Student: The target is a bacterial ester cyclase: MSLVEQNKAILNRYMTAVNNHTVMDVLDLFADNFTDSSAPPGMPSGKEGFLAAHQVLETAFPDVRFTIDKVIAEGDKIGVVATGSGTNAGPFFGIPATGKTVTWWGVRLLRIENGKIAEAWGVFDQMGILQQMGVIPP
The starting antibody Fv, numbered sequentially along each chain, is: VH: QVQLTESGPGLVAPSQSLSITCTVSGFSLKYYNIHWVRQPPGKGLEWLVVIWLLGEKSYNSALKSRLSISKDNSKSQVFLKMNSLQTDDTAMYYCARNFYMDYWGQGTTLTVSS VL: DIELTQSPATLSVTPGDSVSLSCRASQSVSKLLHWYQQKSHESPRLLIKYADELQSGIPSRFSGSGSGTDFTLSINSVETEDFGMYFCQQLHLSTATFGGGTKLEIK

The two are predicted to dock like this:
Amino acid sequence: MSLVEQNKAILNRYMTAVNNHTVMDVLDLFADNFTDSSAPPGMPSGKEGFLAAHQVLETAFPDVRFTIDKVIAEGDKIGVVATGSGTNAGPFFGIPATGKTVTWWGVRLLRIENGKIAEAWGVFDQMGILQQMGVIPP
Amino acid sequence: QVQLTESGPGLVAPSQSLSITCTVSGFSLKYYNIHWVRQPPGKGLEWLVVIWLLGEKSYNSALKSRLSISKDNSKSQVFLKMNSLQTDDTAMYYCARNFYMDYWGQGTTLTVSS
Amino acid sequence: DIELTQSPATLSVTPGDSVSLSCRASQSVSKLLHWYQQKSHESPRLLIKYADELQSGIPSRFSGSGSGTDFTLSINSVETEDFGMYFCQQLHLSTATFGGGTKLEIK
Repeated sequence: MSLVEQNKAILNRYMTAVNNHTVMDVLDLFADNFTDSSAPPGMPSGKEGFLAAHQVLETAFPDVRFTIDKVIAEGDKIGVVATGSGTNAGPFFGIPATGKTVTWWGVRLLRIENGKIAEAWGVFDQMGILQQMGVIPP
Repeated sequence: QVQLTESGPGLVAPSQSLSITCTVSGFSLKYYNIHWVRQPPGKGLEWLVVIWLLGEKSYNSALKSRLSISKDNSKSQVFLKMNSLQTDDTAMYYCARNFYMDYWGQGTTLTVSS
Repeated sequence: DIELTQSPATLSVTPGDSVSLSCRASQSVSKLLHWYQQKSHESPRLLIKYADELQSGIPSRFSGSGSGTDFTLSINSVETEDFGMYFCQQLHLSTATFGGGTKLEIK
């Protein structure tokens, strides 16, 4: 199995856990020195902060699901474009639940090292979420 | 191994306050929401309150004026307080984790009696 | 508040029967409805999450269905260990409620 195929398998295990809301069961996929290179200034950039982001989304959208739209893999890197969707049934960054169904898109770039996710970059359309929640204008 | 353990006073006189603690292990309170749920003897489950992972709180509207909740992430503890206790507050008190409450404590009994 | 009405209040069955328990919400909760079993002197146990997703470790004779306001828990071929209380629970708009429960008892 090529390095690209092995790395796509790691991505598939990760995304399956994300969609099953069992990301805590696949912590072995992450390097001990994992870093989220897209973490906002002042926010934790390690594995702990990255996992907290999943819990924040699952809190705000308990039924959250992602559809993988595109995957690009080259060398030790995998890029993913995905669409997320869910019902806003819990708070989102201090904003009370609205009950609205929202959809958003995002990108994630992962660097795989020694069979583990060692680094992540990413962004998602947070403005679109807030607009659909009715917190800010379209 | 995920565990939640409730601890409280057991017996309290009417008009006093309840203070109970949920101590968790096997996971961090930074990543999980914690609910309090009570069950009077021989009756159903009544949801009381949730503290969300970022510290926001949502309350049972009928009980909101008597409830407060807080947590200390570093101690792995969630604290419930209920004021103005009456005999019908006698119940088993549970803490539970997450939206679909996948893990529950064993509960602590509160009896409100003079 | 969103009210959940469970029916019937009590259901008496012979082992081997197949049964359905109903939970109705006063307004739509999408699929954000969960089912619990509670046996005597035990904490509740999660059976079904998000209306129809079987929790890990729960026997496949349990299943759930529904969306919006009408939800069903089904038990195919009831076994003697299945008797006890069954509760539905929703968490929509940041607050949760439980249904009043259905007692499943052996005839």
Where do they meet?

Tutor: At the target's helical stretch from Glu48 to Thr59 and nearby loops bearing His21, Pro62, Ala89 and Pro91. All structures and binding outcomes here are predictions, with no experiments behind them.

Student: Heavy-chain Tyr31 rests on target Met24, Ala52 and Gln55, heavy-chain Trp52 on Thr59 and Pro91, and heavy-chain Phe99 on Thr59, Pro62 and Ala89. Can I order Tyr31Asn + Trp52Asn + Phe99Lys without losing binding?

Tutor: No, predicted binding drops sharply, and no reliable pose emerges. Trading three aromatic side chains for polar ones probably removes too much packing.

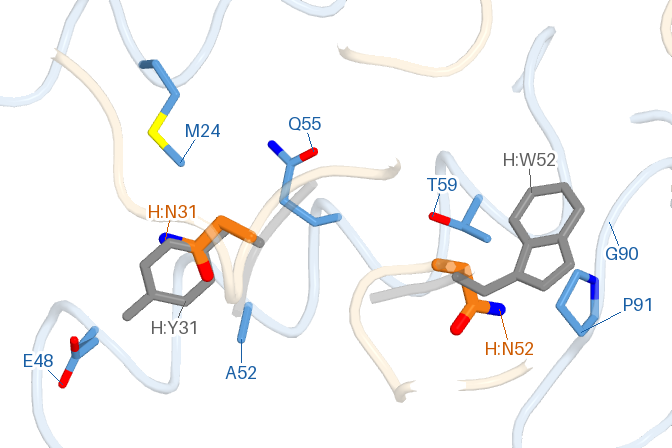
Heavy-chain Tyr31Asn + Trp52Asn overlaid on the earlier pose near target Met24, Gln55, Thr59 and Pro91, with old side chains gray, new ones orange and target residues blue. Each close-up shows one of several predicted models, with close polar atoms joined by dashes; only those that persist from model to model count as bonds in the text.

Student: Heavy-chain Leu53 touches target Gln55, Val56 and Thr59, light-chain Glu53 salt-bridges target Arg65, and light-chain Leu91 grazes target Ala89. How would you classify heavy-chain Leu53His + light-chain Glu53Trp + Leu91Gly?

Tutor: Strongly affinity-reducing, by prediction. The new contacts are uncertain, but losing both a hydrophobic contact and a charge pair could explain it.

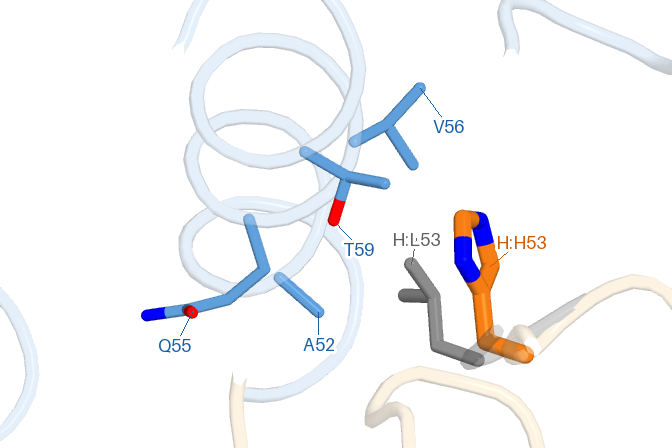
Heavy-chain Leu53His beside target Gln55, Val56 and Thr59.

Student: Next to heavy-chain Phe99 and its contact with target Pro62, heavy-chain Tyr100 brushes target His21. Light-chain Leu32 meets target Asp63 and Thr87. Summarise the effect of heavy-chain Phe99Ser + Tyr100Leu + light-chain Leu32Lys.

Tutor: Greatly reduced predicted binding, with no dependable placement. Serine may be too small to replace the ring, though the other substitutions could contribute.

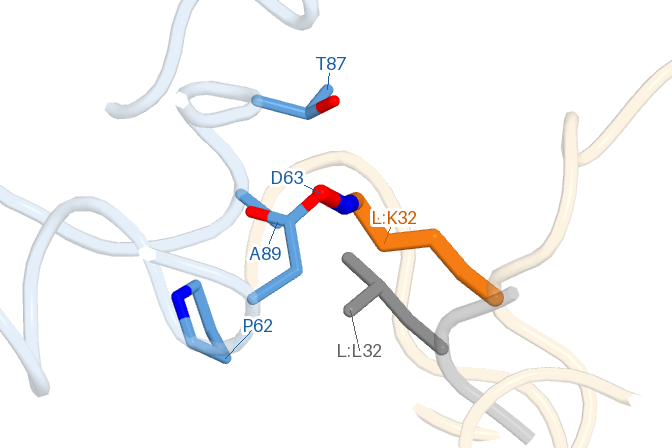
Light-chain Leu32Lys near target Asp63 and Thr87.

Student: Heavy-chain Tyr32 skims target Met24 and Gln55, while heavy-chain Leu53 and Phe99 share target Thr59. Does Tyr32Ala + Leu53Thr + Phe99Leu weaken the interaction?

Tutor: Yes, it is predicted to weaken. The pose is unresolved, but all three side chains shrink, plausibly leaving the helix less covered.

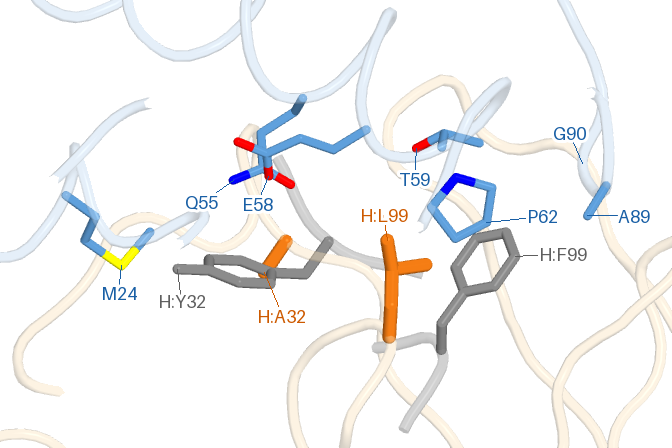
Heavy-chain Tyr32Ala + Phe99Leu with target Met24, Gln55, Thr59 and Pro62.

Student: Light-chain Tyr50 touches target His21 and Pro62, hydrogen-bonding to the proline's backbone. Light-chain Ser94 pairs backbones with target Ala89, and light-chain Leu32 meets target Asp63 and Thr87. Which binds tighter, Leu32Ile + Tyr50Trp + Ser94Gly or the starting design?

Tutor: Neither; their predicted binding is about equal, so the start stays. Light-chain Ile32 keeps target Thr87, and light-chain Trp50 lies against target Pro62 and Asp63 without the hydrogen bond. The glycine retains the Ala89 bond, which needs no side chain.

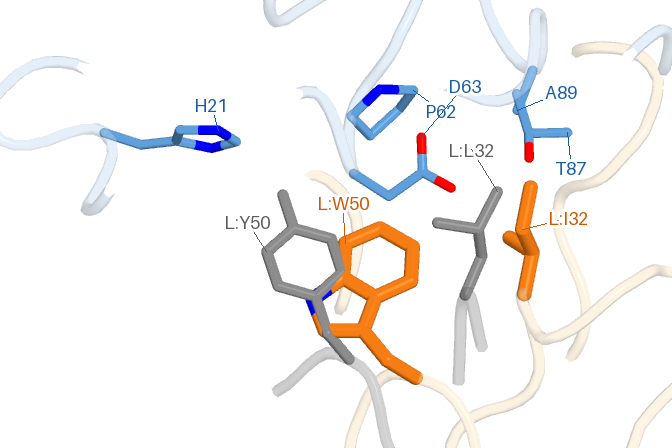
Light-chain Leu32Ile + Tyr50Trp beside target Pro62, Asp63 and Thr87.

Student: Heavy-chain Phe99 still covers target Thr59, Pro62 and Ala89, and light-chain Leu32 target Asp63 and Thr87. Light-chain His92 grazes target Thr87, Ala89 and Gly99. Can I safely order heavy-chain Phe99Tyr + light-chain Leu32Ile + His92Asn?

Tutor: Yes, binding is expected to improve, and this becomes the best design so far. Heavy-chain Tyr99 keeps target Thr59 and Pro62 and hydrogen-bonds to Glu58. Light-chain Ile32 meets target Pro62 and Asp63, while light-chain Asn92 stays peripheral. Target Ala89 gains packing from light-chain Leu91 and a backbone bond from light-chain Leu93. Adding a hydroxyl while keeping the ring may help, but no substitution is isolated.

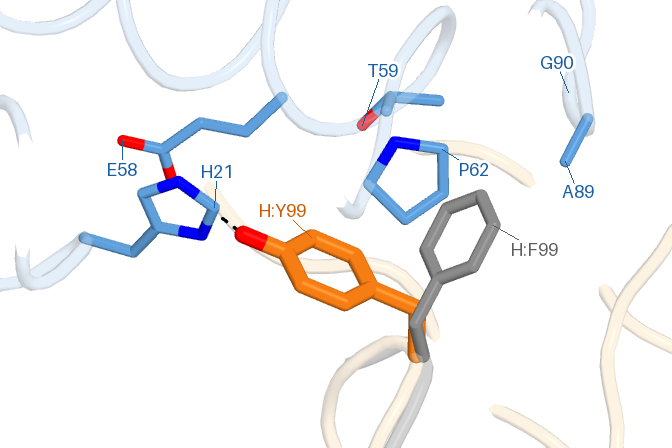
Heavy-chain Phe99Tyr near target Glu58, Thr59 and Pro62.

Student: In that design, heavy-chain Tyr32 skims target Met24 and Gln55, heavy-chain Trp52 covers target Thr59 and Pro91, and heavy-chain Glu56 meets target Pro91 and Gly94. Classify Tyr32Val + Trp52Tyr + Glu56Asp.

Tutor: Predicted to be strongly affinity-reducing. No trustworthy pose results; perhaps the smaller ring and shorter acid no longer reach the target's Pro91 loop.

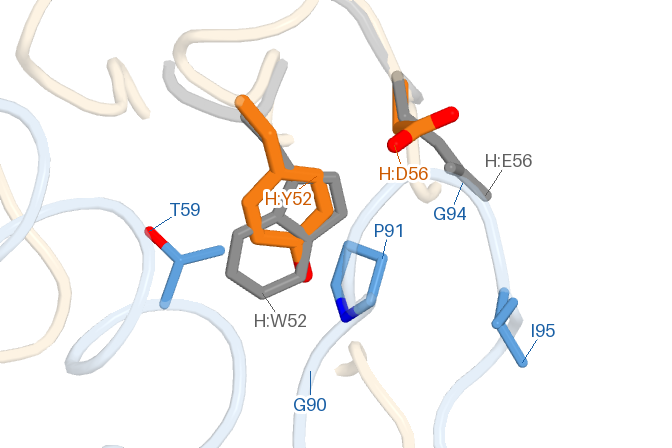
Heavy-chain Trp52Tyr + Glu56Asp beside target Thr59, Pro91 and Gly94.

Student: Light-chain Tyr50 now hydrogen-bonds to target His21 and Pro62. Light-chain Leu93 and Ser94 bond to target Ala89's backbone, the serine also to Ala97's. What is the consequence of Tyr50Ser + Leu93Ile + Ser94Thr?

Tutor: Much lower predicted binding, with uncertain geometry. Serine lacks the ring's reach, and two beta-branched neighbours might distort the loop that pairs with Ala89.

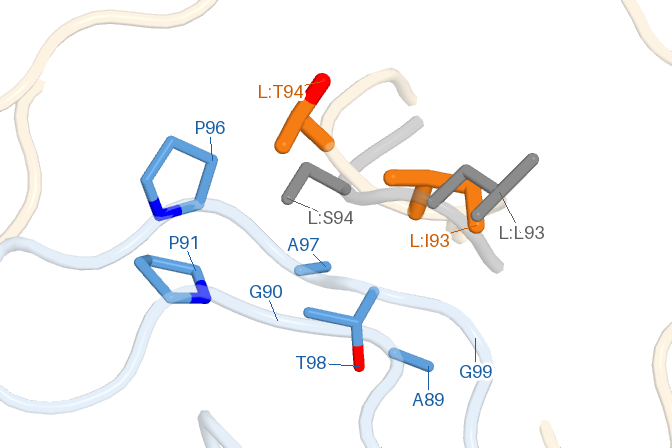
Light-chain Leu93Ile + Ser94Thr near target Ala89, Ala97 and Thr98.

Student: Heavy-chain Tyr32 lightly touches target Met24 and Gln55, light-chain Ile32 rests on target Pro62 and Asp63, and light-chain Leu91 on target Ala89. Does heavy-chain Tyr32Leu + light-chain Ile32Arg + Leu91Pro weaken binding?

Tutor: Yes, severely in the prediction, and the antibody cannot be placed reliably. Arginine may crowd the site despite nearby Asp63, or proline may reshape its loop.

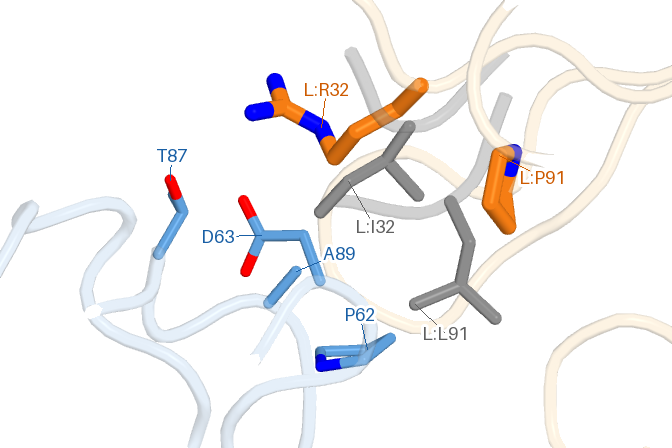
Light-chain Ile32Arg + Leu91Pro with target Pro62, Asp63 and Ala89.

Student: Heavy-chain Leu54 touches target Val56, heavy-chain Tyr99 bonds to target Glu58, and light-chain Ser94 to target Ala89 and Ala97. Which binds tighter, heavy-chain Leu54Tyr + Tyr99Val + light-chain Ser94Trp or the best design so far?

Tutor: The best design so far, by a wide predicted margin. The candidate's contacts are unclear, but valine forfeits the ring and hydroxyl, and tryptophan may not fit where serine and glycine do.

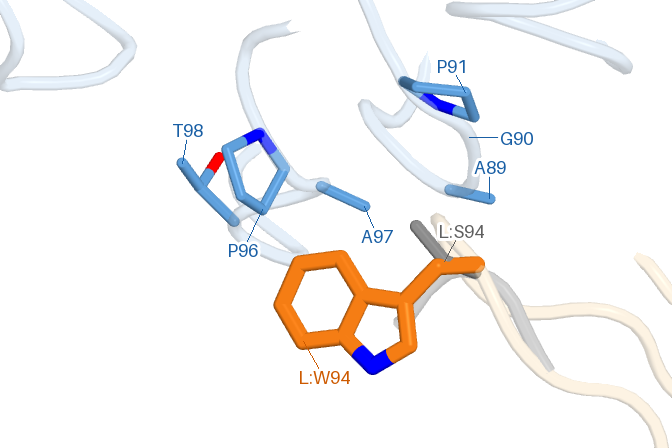
Light-chain Ser94Trp overlaid on the earlier pose near target Ala89 and Ala97.

Student: Heavy-chain Glu56 meets target Pro91 and Gly94, heavy-chain Tyr99 covers target Glu58, Thr59 and Pro62, and light-chain Leu93 bonds to target Ala89. Can I order heavy-chain Glu56Ser + Tyr99Gln + light-chain Leu93Val without worry?

Tutor: Yes, predicted binding holds about steady, though these substitutions are not carried forward. The serine only grazes target Pro91, but the glutamine hydrogen-bonds to Glu58's side chain and backbone, and the valine keeps Ala89 while adding Ala97. Light-chain Tyr50 also gains a bond to target Glu58. These gains may offset the lost packing.

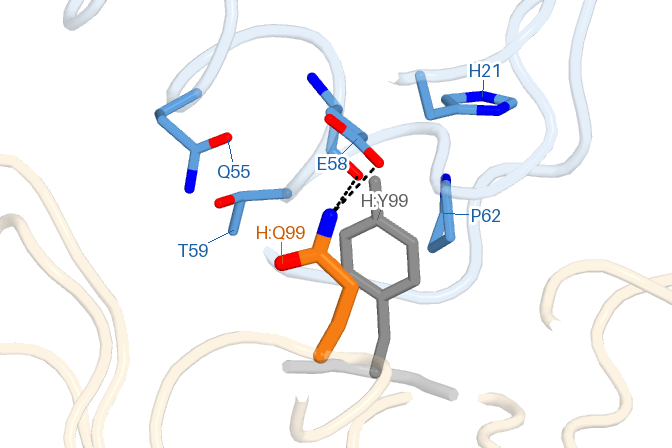
Heavy-chain Tyr99Gln beside target Glu58, Thr59 and Pro62.

Student: Heavy-chain Tyr31 lies against target Met24, Glu48 and Ala52, heavy-chain Asn33 hydrogen-bonds to target Thr59, and light-chain Leu93 to target Ala89. Classify heavy-chain Tyr31Asn + Asn33Ile + light-chain Leu93Ile.

Tutor: Strongly affinity-reducing as modelled, with no settled pose. Losing the ring and the Thr59 bond together is one plausible cause.

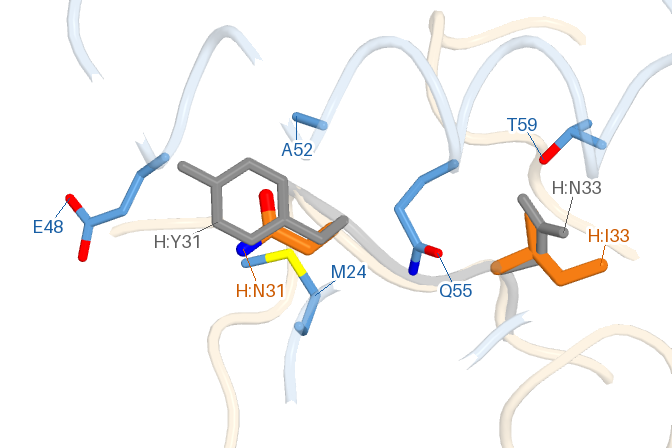
Heavy-chain Tyr31Asn + Asn33Ile overlaid on the earlier pose near target Met24, Ala52 and Thr59.

Student: Heavy-chain Tyr31 presses on target Met24, which heavy-chain Tyr32 just reaches, and light-chain Leu93 pairs backbones with target Ala89. Summarise heavy-chain Tyr31Ile + Tyr32Asn + light-chain Leu93Pro.

Tutor: Greatly reduced computed binding. The arrangement is uncertain, but two aromatic rings disappear, and proline, lacking a backbone NH, could disrupt the Ala89 pairing.

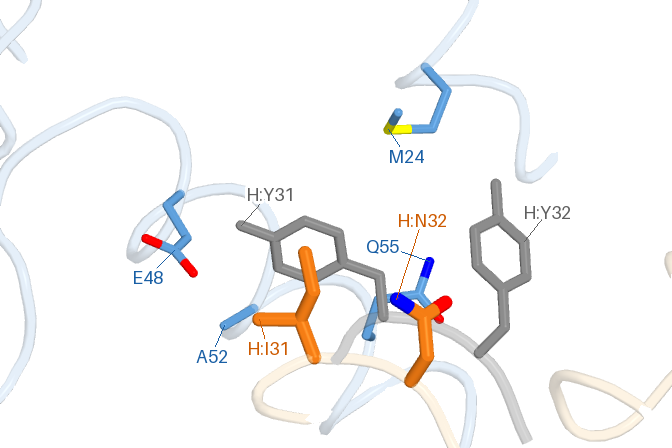
Heavy-chain Tyr31Ile + Tyr32Asn with target Met24, Glu48, Ala52 and Gln55.

Student: Heavy-chain Tyr31 covers target Met24, Glu48 and Ala52, heavy-chain Asn33 bonds to target Thr59, and light-chain Tyr50 to target His21 and Pro62. Does heavy-chain Tyr31Phe + Asn33Gln + light-chain Tyr50Arg weaken the interaction?

Tutor: No, it is predicted to tighten greatly, and all three are kept. Heavy-chain Phe31 retains its contacts and adds target Leu51, while heavy-chain Gln33 scarcely reaches target Thr59. Light-chain Arg50 still bonds to target His21 but sits near the like-charged Arg65. Heavy-chain Tyr99 switches its hydrogen bonding from target Glu58 to His21 and Pro62's backbone, and heavy-chain Leu53 shifts from target Thr59 to Ala52. The more hydrophobic ring and rearranged bonds may help, but these mixed contacts do not fully explain so large a gain.

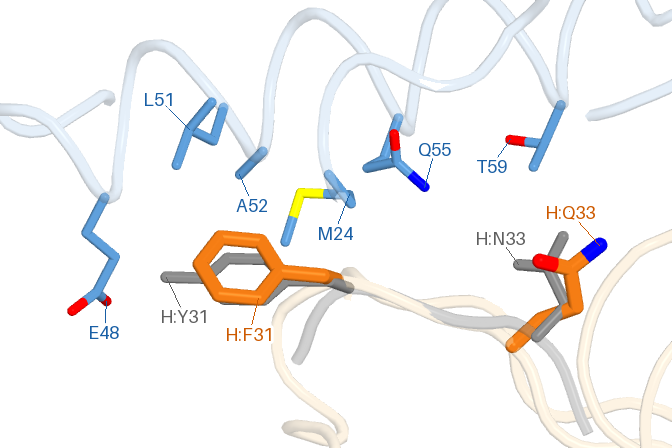
Heavy-chain Tyr31Phe + Asn33Gln near target Met24, Leu51, Ala52 and Thr59.

Student: Which design is best overall?

Tutor: The one carrying heavy-chain Tyr31Phe + Asn33Gln + Phe99Tyr and light-chain Leu32Ile + Tyr50Arg + His92Asn, predicted to bind far better than the start: VH: QVQLTESGPGLVAPSQSLSITCTVSGFSLKFYQIHWVRQPPGKGLEWLVVIWLLGEKSYNSALKSRLSISKDNSKSQVFLKMNSLQTDDTAMYYCARNYYMDYWGQGTTLTVSS VL: DIELTQSPATLSVTPGDSVSLSCRASQSVSKILHWYQQKSHESPRLLIKRADELQSGIPSRFSGSGSGTDFTLSINSVETEDFGMYFCQQLNLSTATFGGGTKLEIK

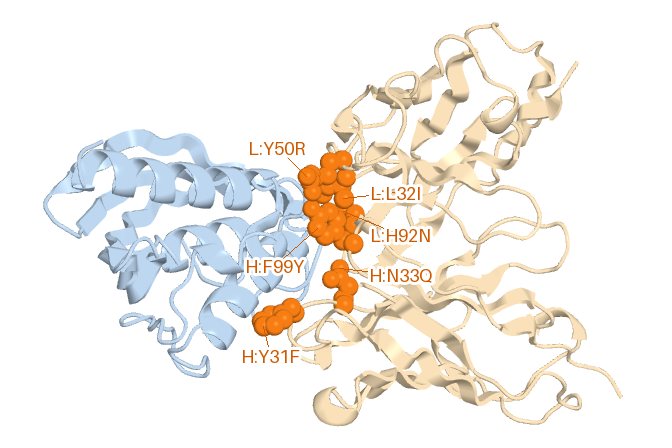
The final complex, with the target pale blue, the binder pale orange and side chains that differ from the start as orange spheres.

Student: What does this target want from a binder?

Tutor: In the heavy chain, the predictions favor hydrophobic cover for the target helix: Phe31 against target Met24 and Leu51, Trp52 across target Thr59 and Pro91, and leucines at 53 and 54 on target Val56. Heavy-chain 99 suits a side chain that both packs and hydrogen-bonds, such as tyrosine, with glutamine tolerated in one combination.

In the light chain, they favor an aliphatic residue at 32, a large one at 50, and a 93–94 backbone paired with target Ala89, with 94 kept small. Salt bridges persist from heavy-chain Lys30 to target Glu48 and from light-chain Glu53 to target Arg65.

They disfavor stripping several aromatic contacts, a positive charge at light-chain 32, and proline at light-chain 91 or 93. Since every candidate combines substitutions, each preference remains an inference.